# Mutations at the interface of a nanobody and a Streptomyces regulatory protein

The target was a regulatory protein from Streptomyces.

Target sequence: MTAPRRMGTENSKTRLRLLDITERLMLEEGYAAVGVRRVAREAEVAPALVLYYFRTLDDLFLAVLRRRADQELERQARLLGGPQPLRALWRLSSHPGNALTTEFTALANHRKKIRAELAATAERYREAQLEALTRGLAQAGTELPPEVSPAVLLMLTNALGRILMMENAMGMTTRHAEALAFVEQILQRYEGTSAPAKTSGR

Starting nanobody, numbered sequentially rather than by an antibody scheme: QVQLVESGGGLVQAGGSLRLSCAASGFTFSEYEMAWFRRAPGKEREFVAAISESGSITFYTDSVKGRFTISRDHAKNTVSLQMNSLRPEDTAVYYCATFSADTYDTYWGQGTRVTVSA

The predicted pose of the binder on its target:
Amino acid sequence: MTAPRRMGTENSKTRLRLLDITERLMLEEGYAAVGVRRVAREAEVAPALVLYYFRTLDDLFLAVLRRRADQELERQARLLGGPQPLRALWRLSSHPGNALTTEFTALANHRKKIRAELAATAERYREAQLEALTRGLAQAGTELPPEVSPAVLLMLTNALGRILMMENAMGMTTRHAEALAFVEQILQRYEGTSAPAKTSGR
Amino acid sequence: QVQLVESGGGLVQAGGSLRLSCAASGFTFSEYEMAWFRRAPGKEREFVAAISESGSITFYTDSVKGRFTISRDHAKNTVSLQMNSLRPEDTAVYYCATFSADTYDTYWGQGTRVTVSA
């Protein structure tokens, strides 16, 4: 029997805290630093409680992945709907928080269940990103050359942002300035200079 | 074979006390964290208390803190839950459990019923 839904705020807060700690450890120390005793110690809870919420480390990693995916779907829909969707796409693709995706990719090499979920998540993210970008370009009146596939543009942009982030994390920045200049040149061609932050951004 | 057998449940008036006991066998008792969980009618199992392998560290859910005390006796391979100032909302089946963070093995007892009358 699956547990019935509980509405106790204390249990919900504890579970979310375990996810926050796990995400932080993955970003700051890498996925190998994540363990039941480490997470319990950081959360100041019994290891038994961590194992109660997450029967395996895979279940804990999957919960982090799913929550991050939901958060990122909301974020990209909002940002790509703004006045400069191409600049928003670049900011999303080059965001330092994407380091978590790198950690999950490495983890997926060793964990079949995580690999399957990461693939499904990536598919949903790409389809949502394409839909949001297409809508945003139409709203902004941005016309891409007819031979440019928006889906391929997404993949190229995400690939470049990812490789720059990965290389920078290992301390290699050879020709990064050249790549960044090229990206800015393209963005200026289609969208001009960066707009000031919106009023909600204060 | 791992066995956890709870005892000490029963009917008690609000404000009263009960002491639950869990006899453990089939594993090296001193190497495992021990815990109590409970399930009220129509609700999911919830954490009550846990005690570290050595007995030096204890954890309690907020609703029982100050009223319940978990302890373990390595000589007898038992874990106990002293429940004082009982309330009707403490009515539940109480389960003894053991956990291994190293192997992720979990084992559960069959439970002992506690009923707290108003």
């Amino acid at each position: 029997m699956t547990a019935p839904r509980r509405m106790g705020t204390e249990n919900s807060k504890t579970r979310l805290r375990l996810l926050d700690i796990t995400e932080r450890l993955m970003l700051e120390e890498g996925y190998a630093a994540v363990g039941v005793r480490r997470v319990a110690r950081e959360a100041e809870v019994a290891p038994a409680l961590v194992l109660y919420y997450f029967r395996t480390l895979d279940d804990l990693f999957l919960a982090v992945l799913r929550r991050r995916a939901d958060q990122e779907l909301e974020r990209q829909a909002r940002l790509l709907g703004g006045p400069q969707p191409l600049r928003a796409l670049w900011r999303l693709s080059s965001h330092p928080g994407n380091a978590l995706t790198t950690e999950f990719t490495a983890l997926a090499n060793h964990r079949k269940k995580i690999r399957a979920e990461l693939a499904a998540t990536a598919e949903r993210y790409r389809e949502a990103q394409l839909e949001a970008l297409t809508r945003g370009l139409a709203q902004a009146g941005t016309e891409l050359p007819p031979e440019v596939s928006p889906a391929v543009l997404l993949m190229l942009t995400n690939a470049l942002g990812r490789i720059l982030m990965m290389e920078n994390a290992m301390g290699m920045t050879t020709r990064h300035a050249e790549a960044l200049a090229f990206v800015e040149q393209i963005l200026q061609r289609y969208e001009g200079t960066s707009a000031p932050a919106k009023t909600s951004g204060r | 074979q791992v066995q956890l057998v709870e005892s000490g449940g029963g009917l008690v008036q609000a404000g009263g006390s009960l002491r639950l006991s869990c006899a453990a066998s089939g594993f090296t008792f001193s190497e495992y964290e021990m815990a109590w969980f409970r399930r009220a009618p129509g609700k999911e199992r919830e954490f009550v208390a846990a005690i570290s392998e050595s007995g030096s560290i204890t954890f309690y859910t907020d609703s029982v803190k100050g009223r319940f005390t978990i302890s373990r006796d390595h000589a007898k391979n038992t874990v106990s839950l002293q429940m004082n100032s009982l309330r009707p909302e403490d009515t539940a089946v109480y389960y003894c459990a053991t956990f291994s963070a190293d192997t992720y093995d979990t084992y559960w007892g069959q439970g002992t019923r506690v009923t707290v009358s108003a």

All structures and binding effects described here were computed, and none was measured.

## Glutamate 33 to phenylalanine and phenylalanine 59 to tryptophan

Predicted affinity fell sharply with this pair of mutations. In the starting nanobody, Glu33 of CDR1 lay against target Pro47 and Ala48 and hydrogen-bonded to the Ala48 backbone, while Phe59 of CDR2 covered target Val45, Ala46 and Pro47. The variant could not be placed reliably. Phenylalanine cannot make glutamate's hydrogen bond, but either mutation could have been responsible.

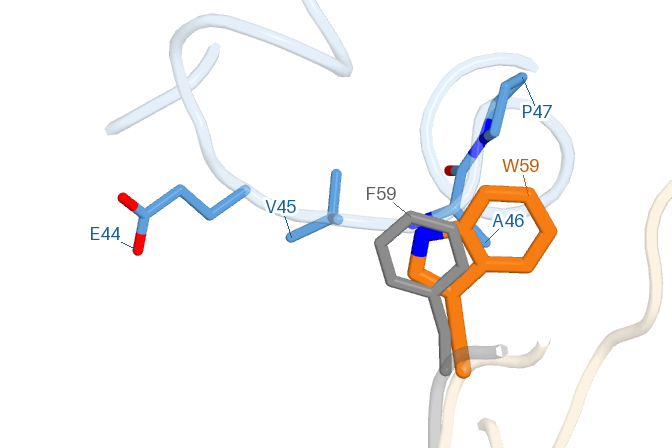
Phenylalanine 59 to tryptophan, with the old side chain in gray, the new one in orange, and target Glu44, Val45, Ala46 and Pro47 in blue. Only one of the repeated predictions is pictured each time, with dashes for its possible hydrogen bonds; the text follows the consensus of the predictions, so the two can differ.

## Serine 100 to asparagine

The Asn100 variant was predicted to bind far better and became the parent sequence. Both side chains at this CDR3 position only grazed target Leu51. Nearby, binder Tyr104 gained contact with target Thr56, and binder Ala101 lost contact with target Val36. These small changes did not explain so large a gain, although asparagine may have altered the loop's shape.

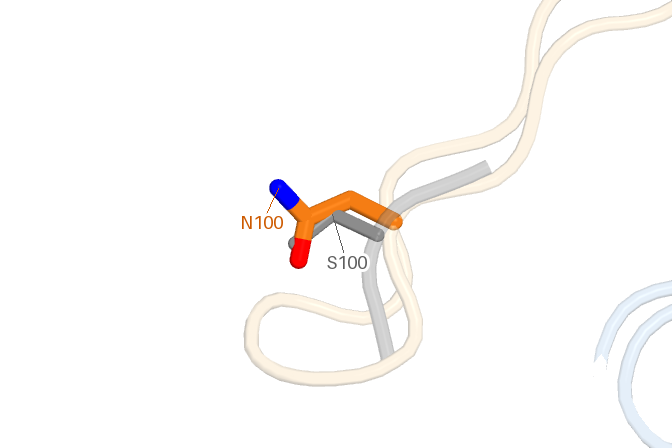
Serine 100 to asparagine, with no target residue near enough to be drawn.

## Alanine 50 to proline and tyrosine 104 to glycine

Together, these mutations caused a large fall in predicted affinity. Ala50 of CDR2 had only brushed target Ala46, whereas Tyr104 of CDR3 had rested against target Val36, Leu51, Thr56 and Leu57. No dependable binding mode emerged. Removing the ring from this largely hydrophobic patch was a plausible cause, as was backbone strain from proline.

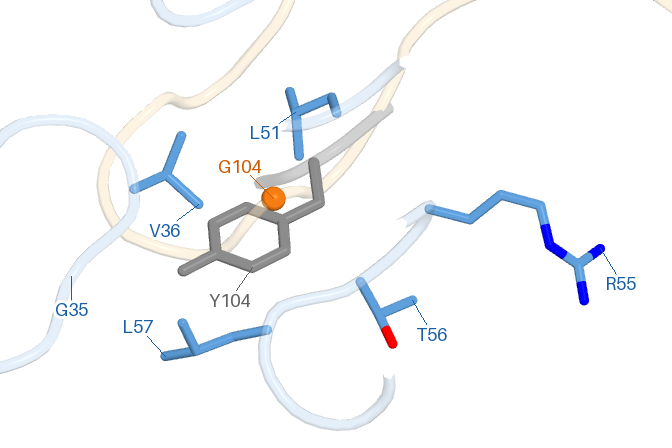
Tyrosine 104 to glycine, beside target Val36, Leu51, Thr56 and Leu57.

## Glutamate 33 to tyrosine and asparagine 100 to isoleucine

This variant was predicted to bind much worse than the parent sequence. It gave up both the glutamate that bonded to the target Ala48 backbone and the favorable asparagine near target Leu51. Its position on the target was uncertain, and the two effects could not be separated.

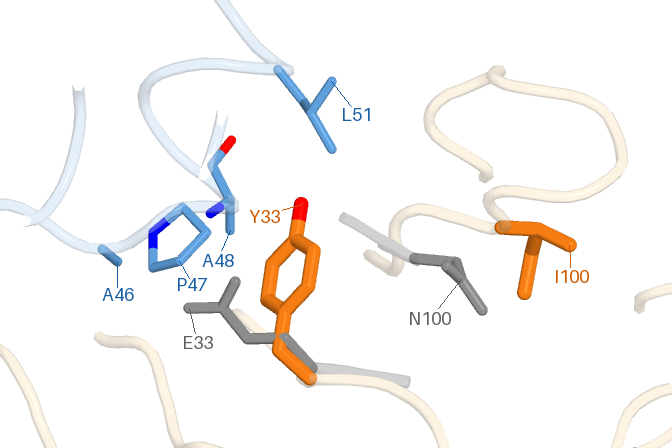
Glutamate 33 to tyrosine and asparagine 100 to isoleucine, overlaid on the parent pose near target Pro47, Ala48 and Leu51.

## Glutamate 33 to tyrosine and phenylalanine 99 to tyrosine

With the two tyrosines, predicted affinity fell steeply. Phe99 of CDR3 had met target Ala48 and Leu51, nonpolar side chains that offer a hydroxyl no partner. Binder Glu33 and its hydrogen bond were also removed, and no trustworthy complex was available to show which change mattered.

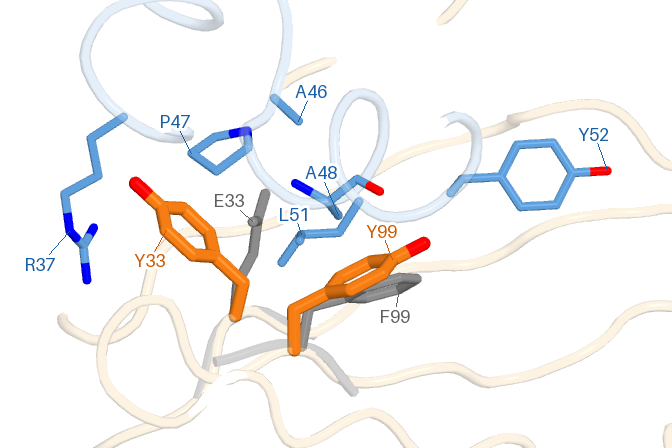
Phenylalanine 99 to tyrosine and glutamate 33 to tyrosine, overlaid on the parent pose near target Pro47, Ala48, Leu51 and Tyr52.

## Aspartate 102 to phenylalanine and tyrosine 104 to threonine

This CDR3 double mutant was predicted to bind far worse. Binder Asp102 had formed a salt bridge with target Arg37, whereas phenylalanine found no lasting contact. Threonine kept only target Leu51 from the patch that tyrosine had covered. Binder Thr106 also reached that leucine, while binder Glu44 lost target Met7. The missing charge pair and reduced packing may both have contributed.

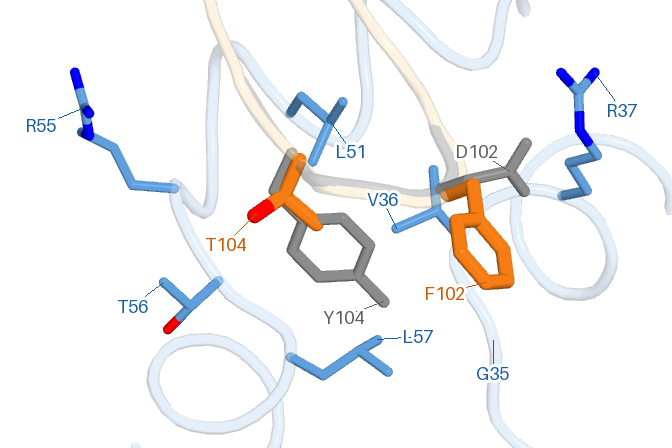
Tyrosine 104 to threonine and aspartate 102 to phenylalanine, with target Val36, Arg37, Leu51, Thr56 and Leu57.

## Glutamate 53 to glutamine and alanine 101 to tryptophan

A large fall in predicted affinity followed these mutations. Both original residues had engaged target Arg37, Glu53 of CDR2 through a salt bridge and Ala101 of CDR3 through close packing. The variant had no reliable orientation, so lost charge and crowding around the arginine remained only possible explanations.

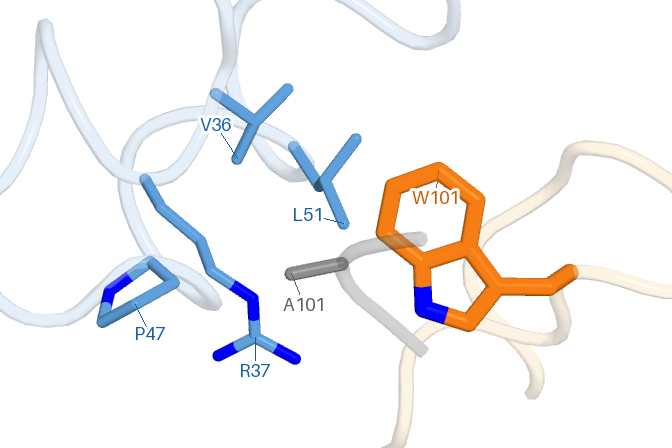
Alanine 101 to tryptophan, overlaid on the parent pose near target Val36, Arg37, Pro47 and Leu51.

## Threonine 106 to phenylalanine

Phenylalanine at this CDR3 position lowered predicted affinity greatly. Threonine had made no consistent contact, and the new ring reached target Leu51, but the nanobody shifted. Binder Glu33 left target Pro47 and Ala48, losing its hydrogen bond, and paired with target Arg37 instead. Binder Phe37 and Phe59 picked up target Ala48 and Pro47, respectively, but these gains apparently did not offset the displacement.

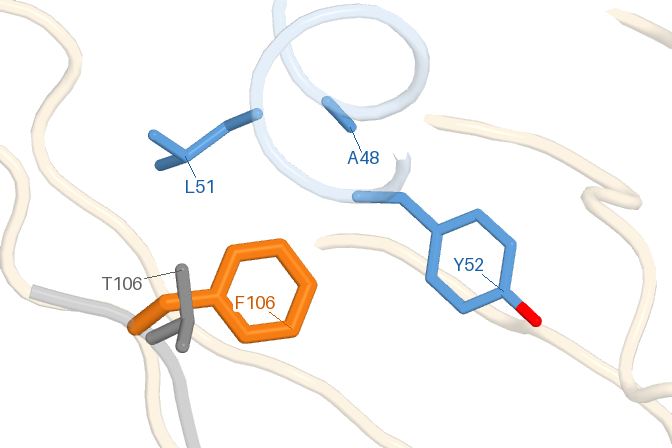
Threonine 106 to phenylalanine, beside target Ala48, Leu51 and Tyr52.

## Glutamate 33 to methionine

The Met33 variant was predicted to bind much worse, and its placement was unresolved. Methionine resembles glutamate in length but lacks the carboxylate that bonded to the target Ala48 backbone. This single mutation suggested that the polar group mattered, consistent with the earlier aromatic replacements.

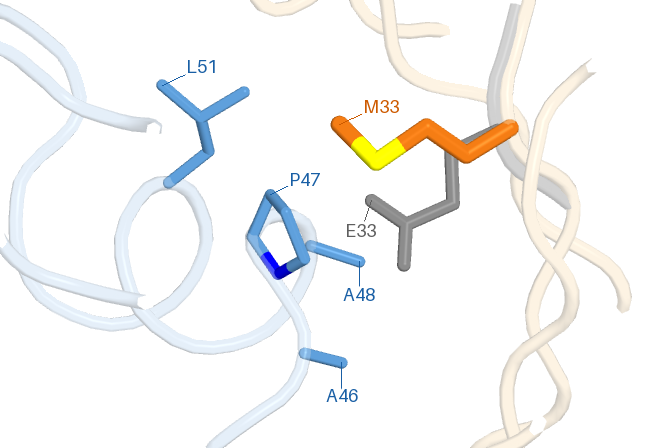
Glutamate 33 to methionine, beside target Ala46, Pro47, Ala48 and Leu51.

## Glutamate 53 to isoleucine and phenylalanine 59 to tyrosine

Predicted affinity fell markedly with these CDR2 mutations. Isoleucine only skimmed target Arg37, where glutamate had made a salt bridge. Tyrosine retained target Val45 and Ala46 and added Pro47. Binder Glu33 abandoned target Ala48 for Arg37, and binder Glu44 lost target Met7. Removing one acidic partner of the arginine may have drawn another away from its hydrogen bond.

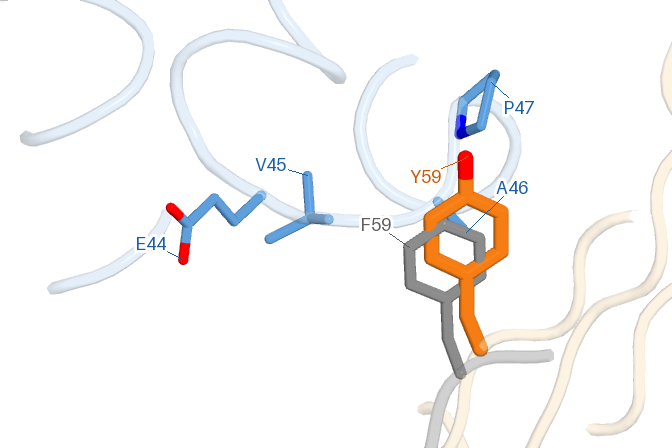
Phenylalanine 59 to tyrosine, beside target Val45, Ala46 and Pro47.

## Phenylalanine 99 to methionine

With Met99, the nanobody was predicted to bind worse. Methionine touched target Ala48 and Leu51 just as phenylalanine had, so contacts alone did not explain the decline. A flexible chain may have filled the space less well than a rigid ring.

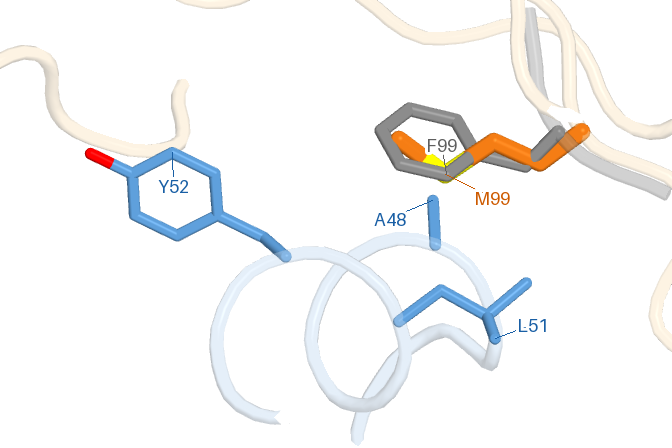
Phenylalanine 99 to methionine, beside target Ala48, Leu51 and Tyr52.

## Phenylalanine 99 to leucine

Leucine at the same position brought a steep fall in predicted affinity. No convincing complex was obtained to show whether it still reached target Ala48 and Leu51. Taken with methionine, this suggested that hydrophobicity was insufficient and that the ring's size and flatness mattered.

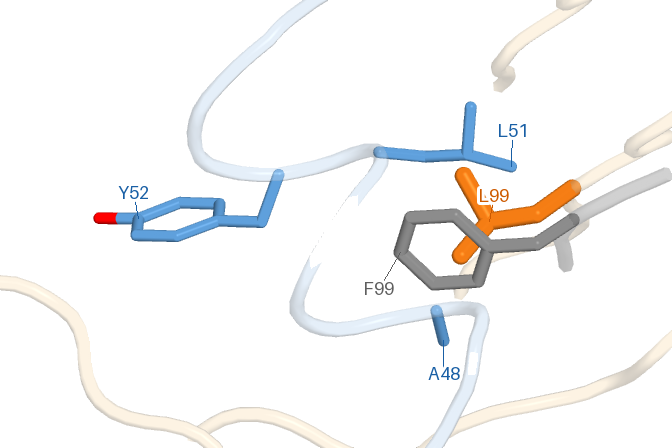
Phenylalanine 99 to leucine, beside target Ala48, Leu51 and Tyr52.

## Phenylalanine 59 to isoleucine and tyrosine 104 to leucine

This combination was predicted to bind far worse and could not be positioned with confidence. Binder Phe59 had covered target Val45 and Ala46, and binder Tyr104 the patch around target Val36 and Leu51. Smaller, branched side chains may have covered either surface poorly.

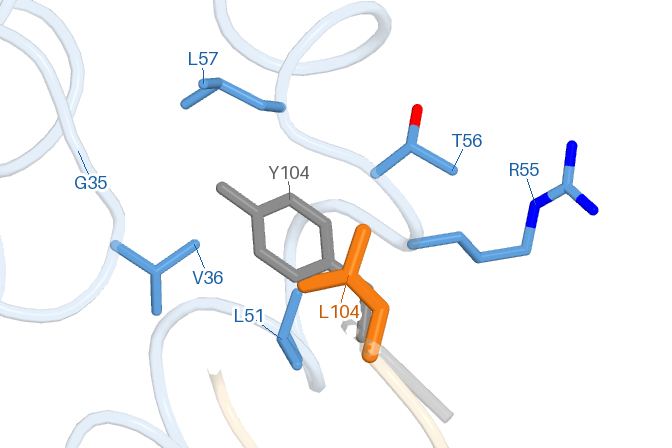
Tyrosine 104 to leucine, beside target Val36, Leu51, Thr56 and Leu57.

## Phenylalanine 59 to asparagine and asparagine 100 to serine

Predicted affinity fell far below that of the parent sequence, and the binding geometry was uncertain. Restoring serine undid the earlier favorable mutation, while a small polar amide probably suited target Val45 and Ala46 less well than a phenyl ring. Their separate costs were unknown.

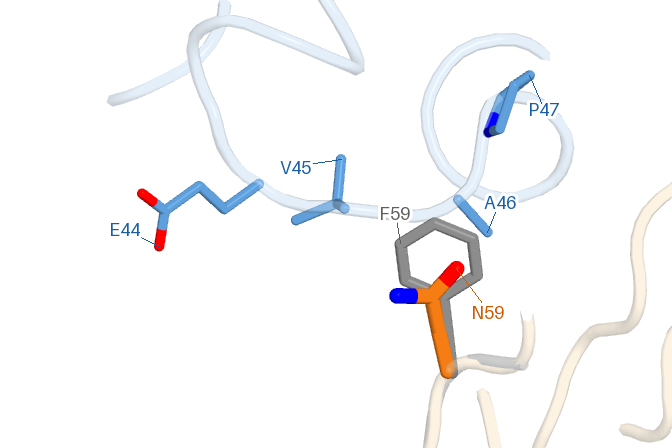
Phenylalanine 59 to asparagine, overlaid on the parent pose near target Val45, Ala46 and Pro47.

## Tyrosine 104 to arginine

The Arg104 variant was predicted to bind worse. Arginine preserved contact with target Leu51 and Thr56 but lost Val36 and Leu57. Its narrow, charged side chain seemed only a partial substitute for an aromatic face on this mostly nonpolar surface.

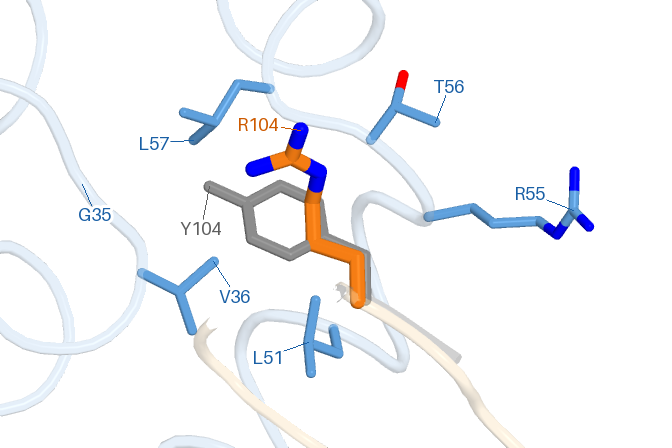
Tyrosine 104 to arginine, beside target Val36, Leu51, Thr56 and Leu57.

## Tyrosine 104 to tryptophan and threonine 106 to glutamine

Predicted affinity rose with this pair, and both mutations joined Asn100 in the parent sequence. Tryptophan kept all of tyrosine's partners and extended to target Phe54 and Arg55. Where threonine had lacked a stable contact, glutamine hydrogen-bonded to the target Leu51 backbone and lay against Arg55.

Elsewhere, binder Glu44 gained a hydrogen bond to target Asn11, and binder Phe59 and Ala101 regained target Pro47 and Val36, respectively. The broader ring and longer polar side chain may both have helped, but neither was tested alone.

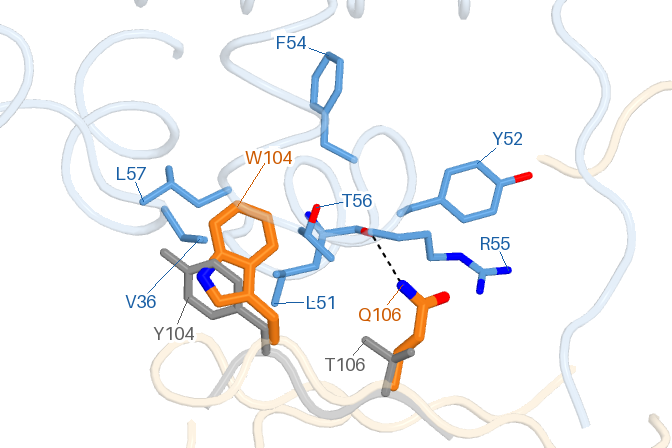
Tyrosine 104 to tryptophan and threonine 106 to glutamine, with target Val36, Leu51, Phe54, Arg55, Thr56 and Leu57.

## Glutamate 33 to leucine and alanine 35 to glutamine

Against the new parent sequence, this CDR1 variant was predicted to bind much worse. Leucine could not reproduce glutamate's hydrogen bond to target Ala48, and glutamine added bulk where binder Ala35 had lightly touched the same residue. Without a credible complex, neither explanation could be confirmed.

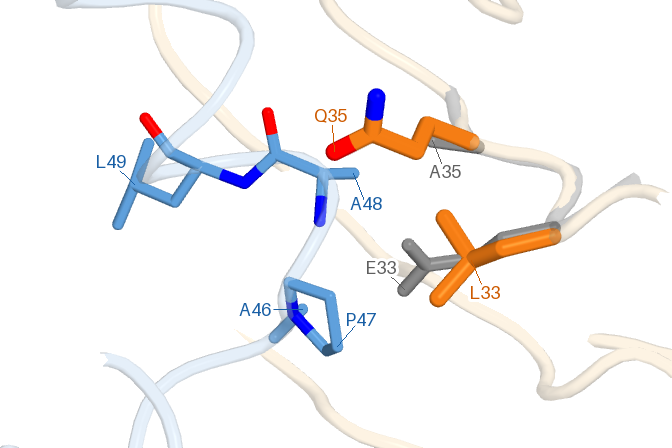
Glutamate 33 to leucine and alanine 35 to glutamine, overlaid on the parent pose near target Ala46, Pro47, Ala48 and Leu49.

## The final design and the target's preferences

The best design combined serine 100 to asparagine, tyrosine 104 to tryptophan and threonine 106 to glutamine. It was predicted to bind far better than the starting nanobody, although its interface was modelled with only moderate confidence.

Final sequence: QVQLVESGGGLVQAGGSLRLSCAASGFTFSEYEMAWFRRAPGKEREFVAAISESGSITFYTDSVKGRFTISRDHAKNTVSLQMNSLRPEDTAVYYCATFNADTWDQYWGQGTRVTVSA

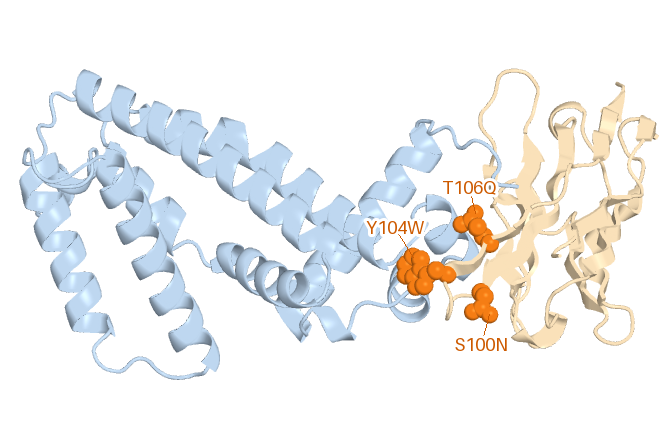
The final complex, with the target in pale blue, the nanobody in pale orange and side chains that differ from the start as orange spheres.

The predictions favored aromatic side chains over the target's nonpolar surfaces: binder Phe59 on target Val45 to Pro47, binder Phe99 on target Ala48, Leu51 and Tyr52, and binder Trp104 across target Val36, Leu51 and Phe54 to Leu57. The nanobody's framework, which was never varied, added Phe37, Phe47 and Trp108 around target Leu49 and Tyr52, while its Glu44 and Arg45 hydrogen-bonded to the target's N-terminal region.

Among polar residues, the predictions favored binder Glu33 at the target Ala48 backbone and the acidic binder residues Glu53 and Asp102 beside target Arg37. They also preferred Asn100 in CDR3, despite its minimal contact, and binder Gln106 in combination with Trp104. They argued against replacing the binder's interface acids with uncharged residues, exchanging its aromatic rings for nonaromatic side chains, or placing phenylalanine at position 106, where an added contact came with a shifted nanobody.